# Side-chain changes in a minibinder against a RiboL-PSP-HEPN domain protein

The target is a RiboL-PSP-HEPN domain-containing protein from Gammaproteobacteria, possibly one domain of it: MGNSEITKIPYDERTDDQKLESNWKKAKRQFEREDWSACVIRAATSAEIAANIYIRHFLQVEHDLPPNFVDALLMSANGLDGKFKRLIKPAAEHLGTWPTLKTLQKKIESLNNHRNGVAHAGKFKSKKDTKVVLEQSLAIIAALAPNEAPKLSLPFES

The starting design is a minibinder of 63 residues: MTIEEGKEKVEKAIREEDYEETFIELINHYQNSDLSDEERVFFKELIDLVGDLKLKQVLSSNR

Predicted structure:
Amino acid sequence: MGNSEITKIPYDERTDDQKLESNWKKAKRQFEREDWSACVIRAATSAEIAANIYIRHFLQVEHDLPPNFVDALLMSANGLDGKFKRLIKPAAEHLGTWPTLKTLQKKIESLNNHRNGVAHAGKFKSKKDTKVVLEQSLAIIAALAPNEAPKLSLPFES
Amino acid sequence: MTIEEGKEKVEKAIREEDYEETFIELINHYQNSDLSDEERVFFKELIDLVGDLKLKQVLSSNR
Repeated sequence: MGNSEITKIPYDERTDDQKLESNWKKAKRQFEREDWSACVIRAATSAEIAANIYIRHFLQVEHDLPPNFVDALLMSANGLDGKFKRLIKPAAEHLGTWPTLKTLQKKIESLNNHRNGVAHAGKFKSKKDTKVVLEQSLAIIAALAPNEAPKLSLPFES
Repeated sequence: MTIEEGKEKVEKAIREEDYEETFIELINHYQNSDLSDEERVFFKELIDLVGDLKLKQVLSSNR
């Protein structure tokens, strides 16, 4: 009942920024409900969408690649880690910004370890772990999607 | 698509330096076919190779 009719666009028709906002909103609700493991998964998904935003800006906007080809590249790269290593790193090296973006590597590895613990090992996550994941995810999003990140907030005081 | 056909398509793409069609064909095959474990590994490797070649082409041609 509390959802805006404007935000009811079918998910697969949404733009990446709309998908990012939707997933982050769900992560916040899951945090508030103390659904820590689900929150971890949603936060990781949000960071991956930020990677897609970065990659589309570089390949589609700056380099004029057809959107359907970029879609295929994004599907071929496996998750946030794959997108970072295979697509974002070469783009950042080309732009001369890799030394700055390389500093995300530890955050991405940590986020991926938390996500895999939930998805593959059935591990439950604590509130403390989930706060770390949300902080890491937001930092990654701010670096990769700086125009979109200001709309997002943590569901707790830092 | 067989393993041999995949090899032939990638060799042609490399020769012609024209990767987009082959890349999309490989992904469609990978997603829509009932692949053995060996085939899945093989075609994933071809997909990654062709994707990497296209990315390098894009980055060099704008210099």

The site is mostly helical. Helix 2 of the binder lies along the target stretch that carries F69, A72, L73, M75 and S76. Helix 3 passes the target's positively charged R86 and reaches a largely nonpolar area around F58, H63, L65, P90 and H94.

All structures and changes in binding described here are computed predictions, with no laboratory measurement behind them. Each variant is made from the best design so far, called the parent, and is compared with it.

## The middle of helix 2

What happens with I to V at position 27 of the binder?

Predicted binding is much stronger, and this variant becomes the parent. I27 rests against target S76, whereas V27 sits against A72 and M75. Nearby, binder I24 gains a contact with target N68. Valine keeps the branched, nonpolar character of isoleucine with one carbon fewer, so a plausible reading is that it lets helix 2 settle more comfortably against the target.

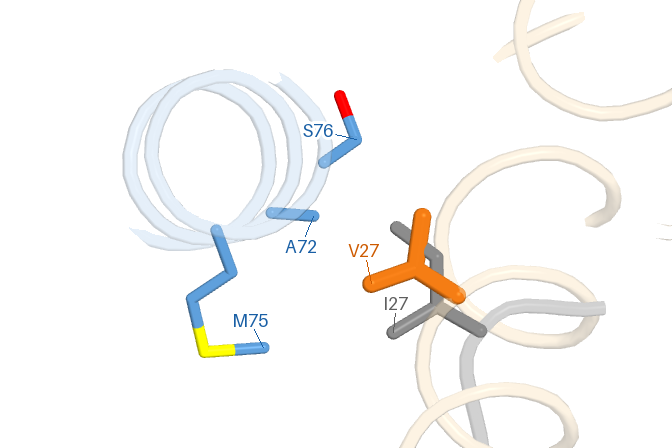
I to V at position 27, with the old side chain in gray, the new one in orange, and target A72, M75 and S76 in blue. Dashes in these pictures mark polar contacts in a single prediction; the description keeps to bonds found in a majority of the models.

## Along helix 3

How does the design respond to D to N at position 52?

The change is expected to hurt badly and is dropped. Binder D52 forms a salt bridge with target R86, while N52 only grazes that arginine. Binder L59 also loses its contact with target P90. Since asparagine is about the size of aspartate but neutral, the missing negative charge is the likely cause.

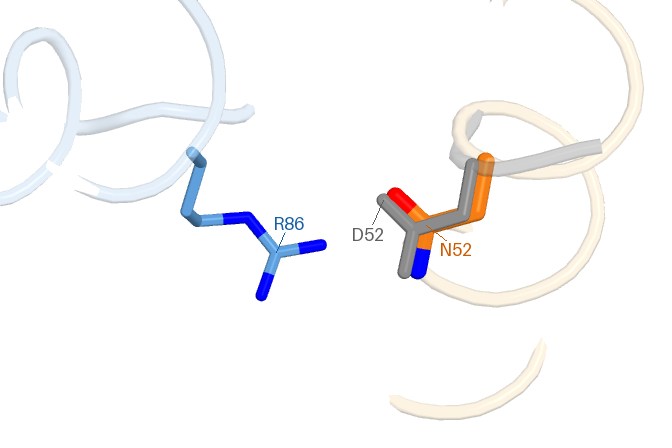
D to N at position 52, beside target R86.

What follows from L to V at position 59, farther along the helix?

This variant is predicted to bind worse, so leucine stays. Binder L59 lies against target F58, P90 and H94. Valine keeps F58 and H94 and adds a hydrogen bond from its backbone to H94, but no longer reaches P90. Binder L55 also picks up target L87. Those gains apparently do not make up for the shorter reach.

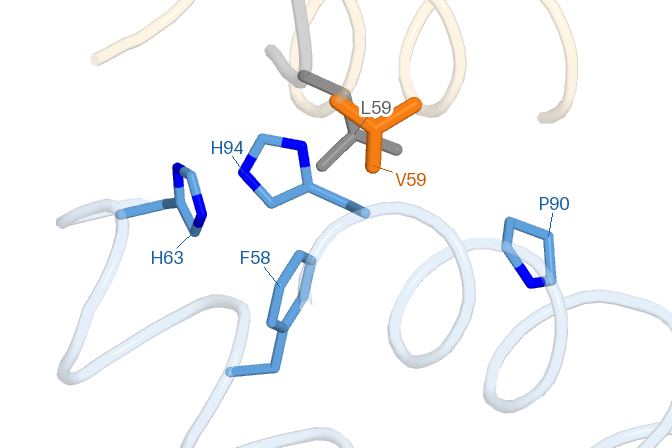
L to V at position 59, among target F58, H63, P90 and H94.

Does K to I at position 54 help or hurt?

It is expected to hurt a great deal, and the parent is kept. Binder K54 leans on target F69, and with isoleucine the binder cannot be placed reliably on the target, so there are no new contacts to examine. Lysine can lay its long, flexible chain across an aromatic ring while leaving its charge in water, which a short, branched side chain may be unable to imitate.

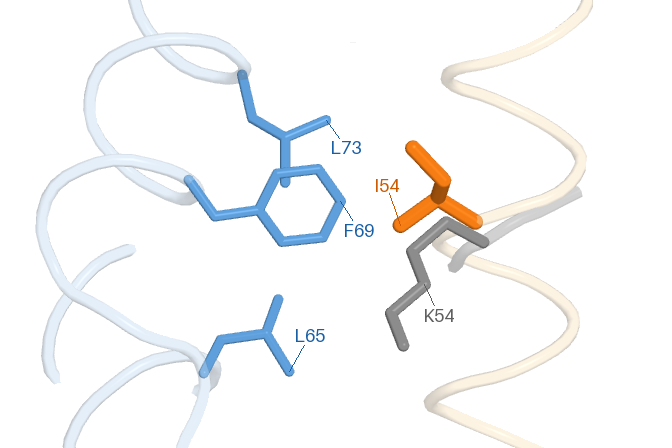
K to I at position 54, with target L65, F69 and L73.

## Helix 2 beside target F69

What is the effect of F to L at position 23?

The variant is expected to be a far weaker binder and is set aside. Binder F23 touches target F69, A72 and L73, and so does leucine. Binder K44 comes close to the like charge of target R86, which could contribute, but the contacts at position 23 do not themselves explain the loss. Leucine may meet the same neighbors with a poorer fit than a flat ring.

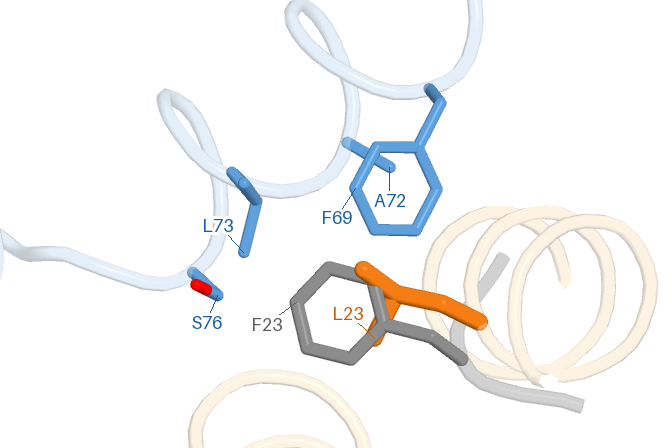
F to L at position 23, facing target F69, A72, L73 and S76.

And what of its neighbor, with I to A at position 24?

Predicted binding is much weaker, so isoleucine remains. In the parent, I24 covers target N68 and F69, while the alanine variant has no dependable bound arrangement. Cutting the side chain to a methyl group probably removes nonpolar surface that helps seat helix 2.

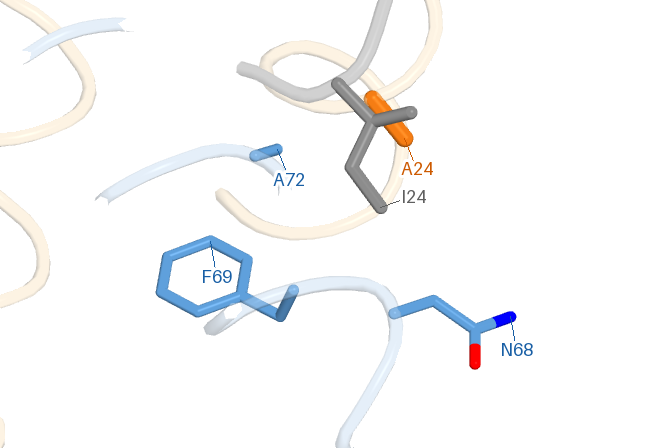
I to A at position 24, near target N68, F69 and A72.

## Helix 3 and the adjoining loop

How does N to Y at position 62, in the loop after helix 3, fare?

It is predicted to bind worse and is not carried forward. In this parent, N62 only brushes target H63, whereas tyrosine lies against both H63 and H94. The added contact does not account for the result, and it shows that touching more of the target need not improve a prediction.

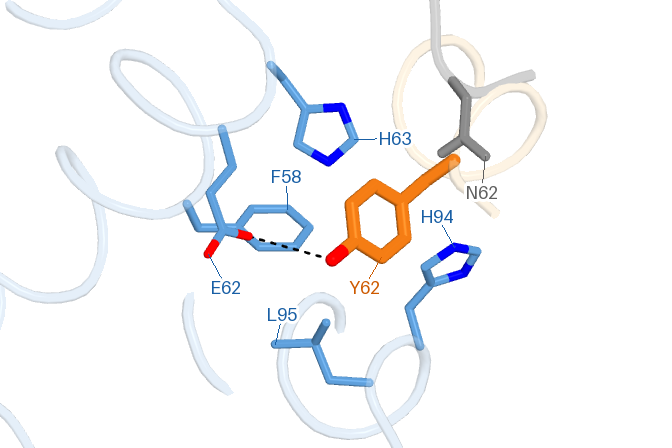
N to Y at position 62, with the old binder laid onto the new pose, near target F58, H63 and H94.

What does L to I at position 55, in helix 3, do?

The change is expected to help, and the new parent carries I55 together with V27. Leucine contacts target P90, while isoleucine contacts the target's own L59 and L87. The two side chains are the same size, but isoleucine branches closer to the backbone. That shape seems to direct its nonpolar bulk toward the target leucines, which are chemically well matched partners.

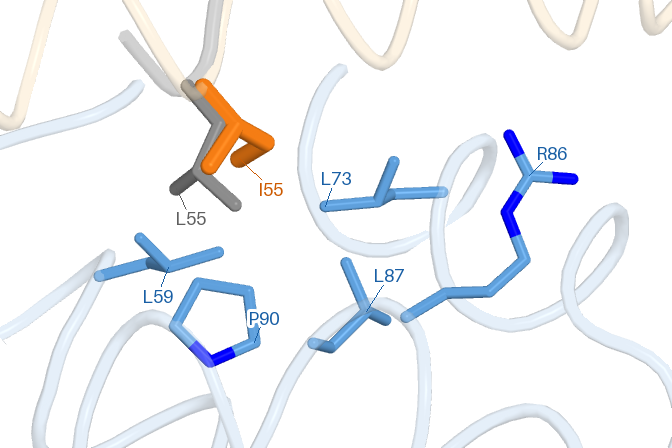
L to I at position 55, among target L59, L73, R86, L87 and P90.

## Across the binding face of both helices

What comes of F to W at position 23, in helix 2?

This variant is predicted to bind far worse, and F23 stays. Phenylalanine fits against target F69, A72 and L73, but tryptophan leaves the binder's placement uncertain. Both are aromatic, so the likely difficulty is that the larger double ring does not fit the available space.

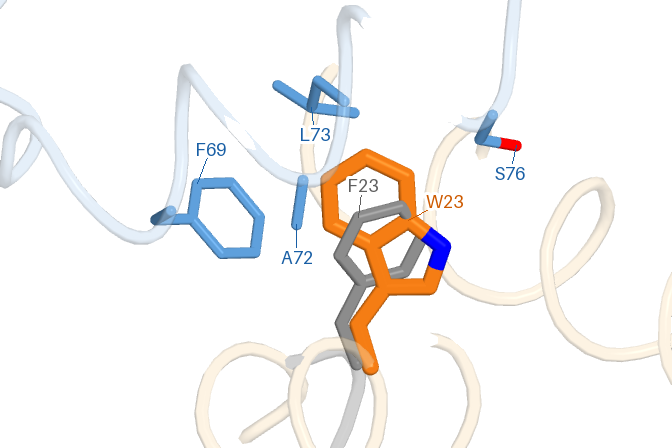
F to W at position 23, with target F69, A72, L73 and S76.

What if E to W at position 20 is combined with F to T at position 23, both in helix 2?

Together they are expected to hurt severely, and neither is kept. In the parent, E20 lies against target P66 and F69, and F23 against F69, A72 and L73. The variant gives no trustworthy complex. Small, polar threonine may leave a gap where the ring sits, and tryptophan may crowd its surroundings, but their shares in the loss cannot be separated.

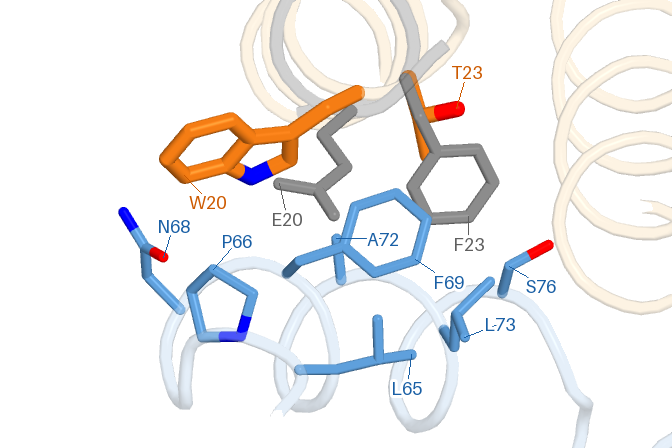
E to W at position 20 and F to T at position 23, with target residues including P66, F69, A72 and L73.

How do Q to F at position 31 and I to N at position 55, one in each helix, work together?

Predicted binding is far weaker, leaving the parent in place. Binder Q31 hardly reaches target M75, while I55 nestles against target L59 and L87. With both changed, the binder has no well-defined position on the target. A polar amide facing leucines is a reasonable suspect, since it would give up water without finding good hydrogen-bond partners, though phenylalanine at position 31 could also contribute.

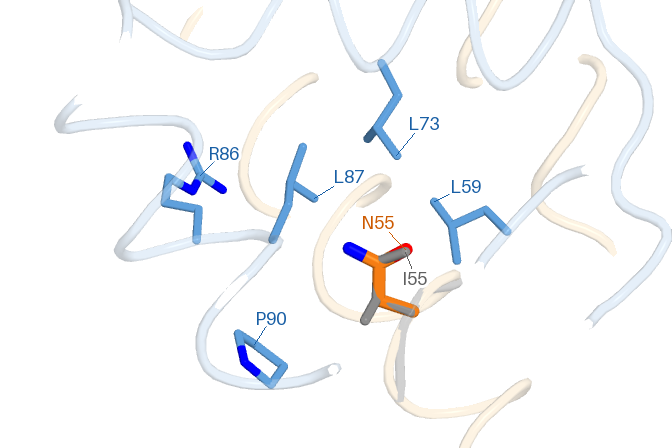
I to N at position 55, with the variant laid onto the parent's pose, near target L59, L87 and P90.

## Helix 2 and its surroundings, from target P66 to S76

What is the result of F to H at position 23?

The variant is expected to be a much weaker binder than the parent, which keeps phenylalanine. Histidine meets target F69, A72 and L73 just as phenylalanine does, so the contacts offer no explanation. Its ring is smaller and more polar, and may hold this nonpolar patch less well in the setting of this particular parent.

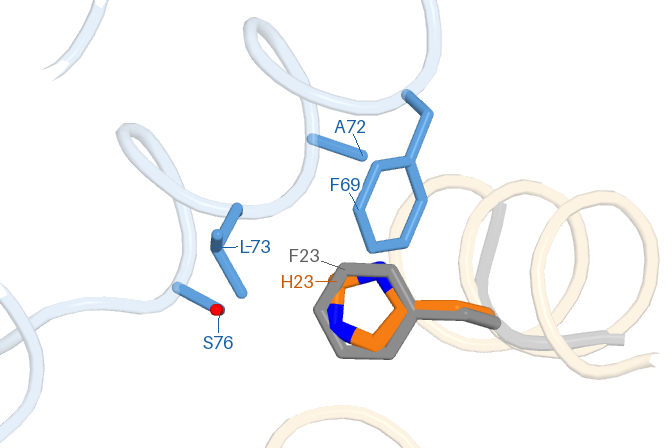
F to H at position 23, beside target F69, A72, L73 and S76.

How does I to L at position 24 compare with the parent?

Predicted binding is about the same, and I24 is retained. Isoleucine touches target N68 and F69, while leucine keeps only F69. Taken with the alanine variant, this suggests that enough nonpolar bulk against F69 matters more than the contact with N68.

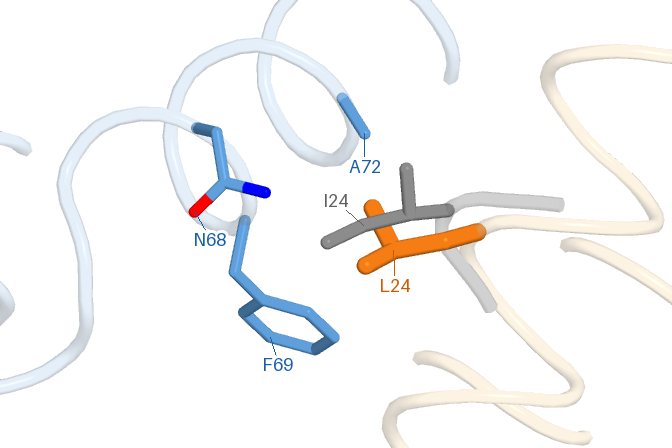
I to L at position 24, with target N68, F69 and A72.

What happens when E to I at position 20 accompanies Q to M at position 31?

The variant is predicted to bind better, so I20 and M31 join V27 and I55 in the parent. Isoleucine rests on target P66 and F69, as glutamate does, but brings no charge to those nonpolar rings. Methionine settles against target M75, which glutamine only skims. Both changes plausibly improve the match to a nonpolar surface, but neither is tested alone, so the credit belongs to the pair.

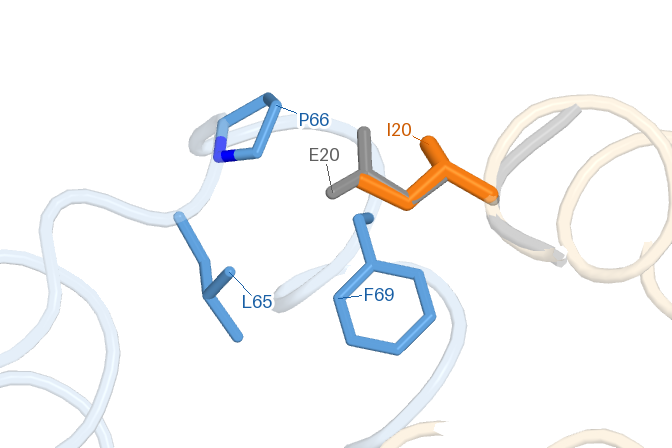
E to I at position 20, near target L65, P66 and F69.

What about I to M at position 24, together with K to M at position 44 in helix 3?

This pair is expected to hurt and is not adopted. M24 keeps the contacts of isoleucine with target N68 and F69 and adds A72. Binder K44 donates a hydrogen bond to the backbone of target S76, whereas M44 cannot and scarcely meets that residue. The lost bond may outweigh the added packing, although the greater flexibility of methionine at position 24 could carry a cost of its own.

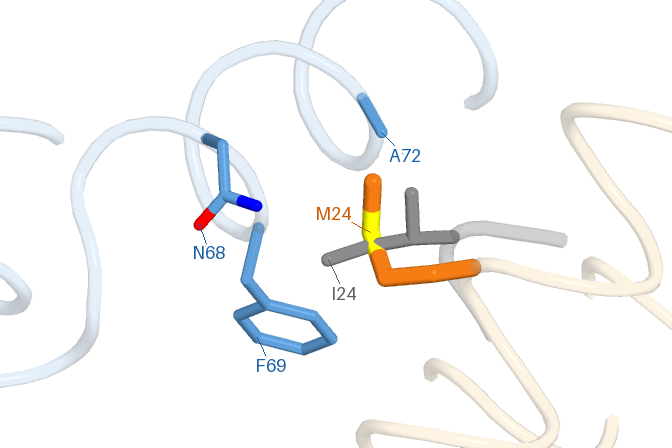
I to M at position 24, facing target N68, F69 and A72.

How does F to H at position 23 fare when made in the current parent?

Predicted binding is essentially unchanged, and the parent keeps F23. Once again, either ring contacts target F69, A72 and L73, so these contacts do not reveal why the earlier large loss is absent. The two parents differ only at positions 20 and 31. Perhaps I20 and M31 together secure helix 2 well enough to tolerate a more polar ring between them. The effect of a change can depend on the design that receives it.

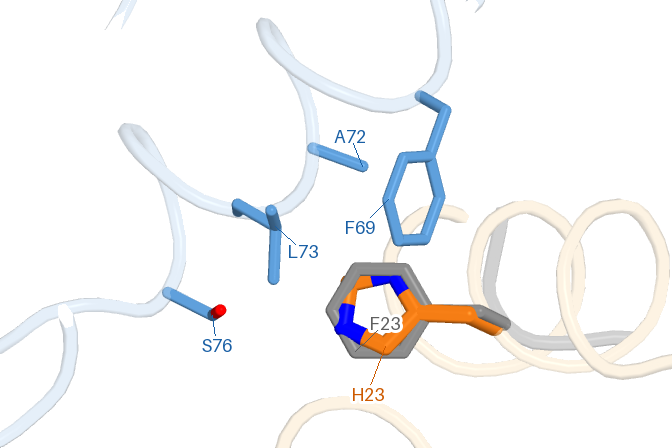
F to H at position 23, shown with target F69, A72, L73 and S76.

What do M to Y at position 31 and R to N at position 63, at the binder's tail, do together?

The variant is predicted to bind about as well as the parent, so neither change is taken up. Like methionine, Y31 lies against target M75, and it adds a hydrogen bond to that residue's backbone. Binder position 63 makes no lasting contact as either arginine or asparagine. The new bond may simply replace one that the backbone would make with water, giving little net gain.

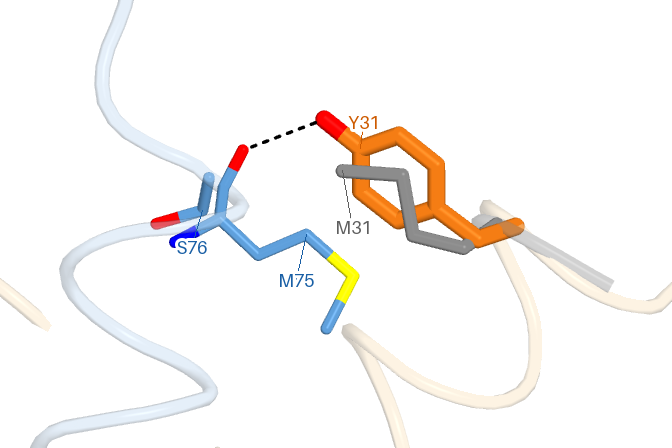
M to Y at position 31, beside target M75 and S76.

## The whole interface

The best design of the series combines E to I at position 20, I to V at position 27, Q to M at position 31 and L to I at position 55. It is predicted to bind far better than the starting design, and its interface is modelled with confidence.

Its sequence is: MTIEEGKEKVEKAIREEDYIETFIELVNHYMNSDLSDEERVFFKELIDLVGDLKIKQVLSSNR

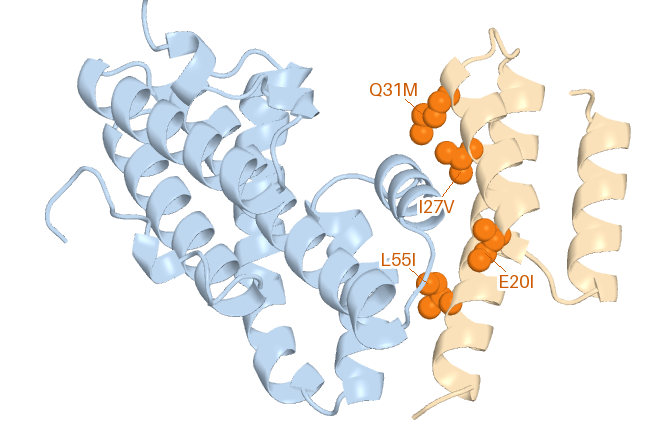
The whole final complex, with the target in pale blue, the binder in pale orange, and side chains that differ from the start as orange spheres.

On binder helix 2, the predictions favor a nonpolar face with carefully sized side chains. Phenylalanine at position 23 is the most dependable choice against target F69, A72 and L73, and histidine matches it only with I20 and M31 present. Position 24 suits isoleucine or leucine against target F69, and position 27 suits a compact valine against A72. Isoleucine at 20 and methionine at 31 are favored as a pair, the first by target P66 and F69 and the second by M75.

On helix 3, the predictions favor a mixture of charge and packing. Binder D52 forms a salt bridge with target R86, as does D48, which is never varied. The favored design keeps lysine at 44 for a hydrogen bond to the backbone of target S76, and lysine at 54 against F69. Binder I55 meets target L59 and L87, the untested V58 meets target H63 and L65, and binder L59 spans target F58, P90 and H94.

The predictions argue against removing the charge at position 52, shortening position 24 to alanine or 59 to valine, and placing leucine or tryptophan at 23, isoleucine at 54 or tyrosine at 62. Tryptophan at 20 with threonine at 23, phenylalanine at 31 with asparagine at 55, and methionine at both 24 and 44 are disfavored as pairs. Overall, they favor nonpolar side chains that fit the site closely, with the salt bridges to target R86 left intact.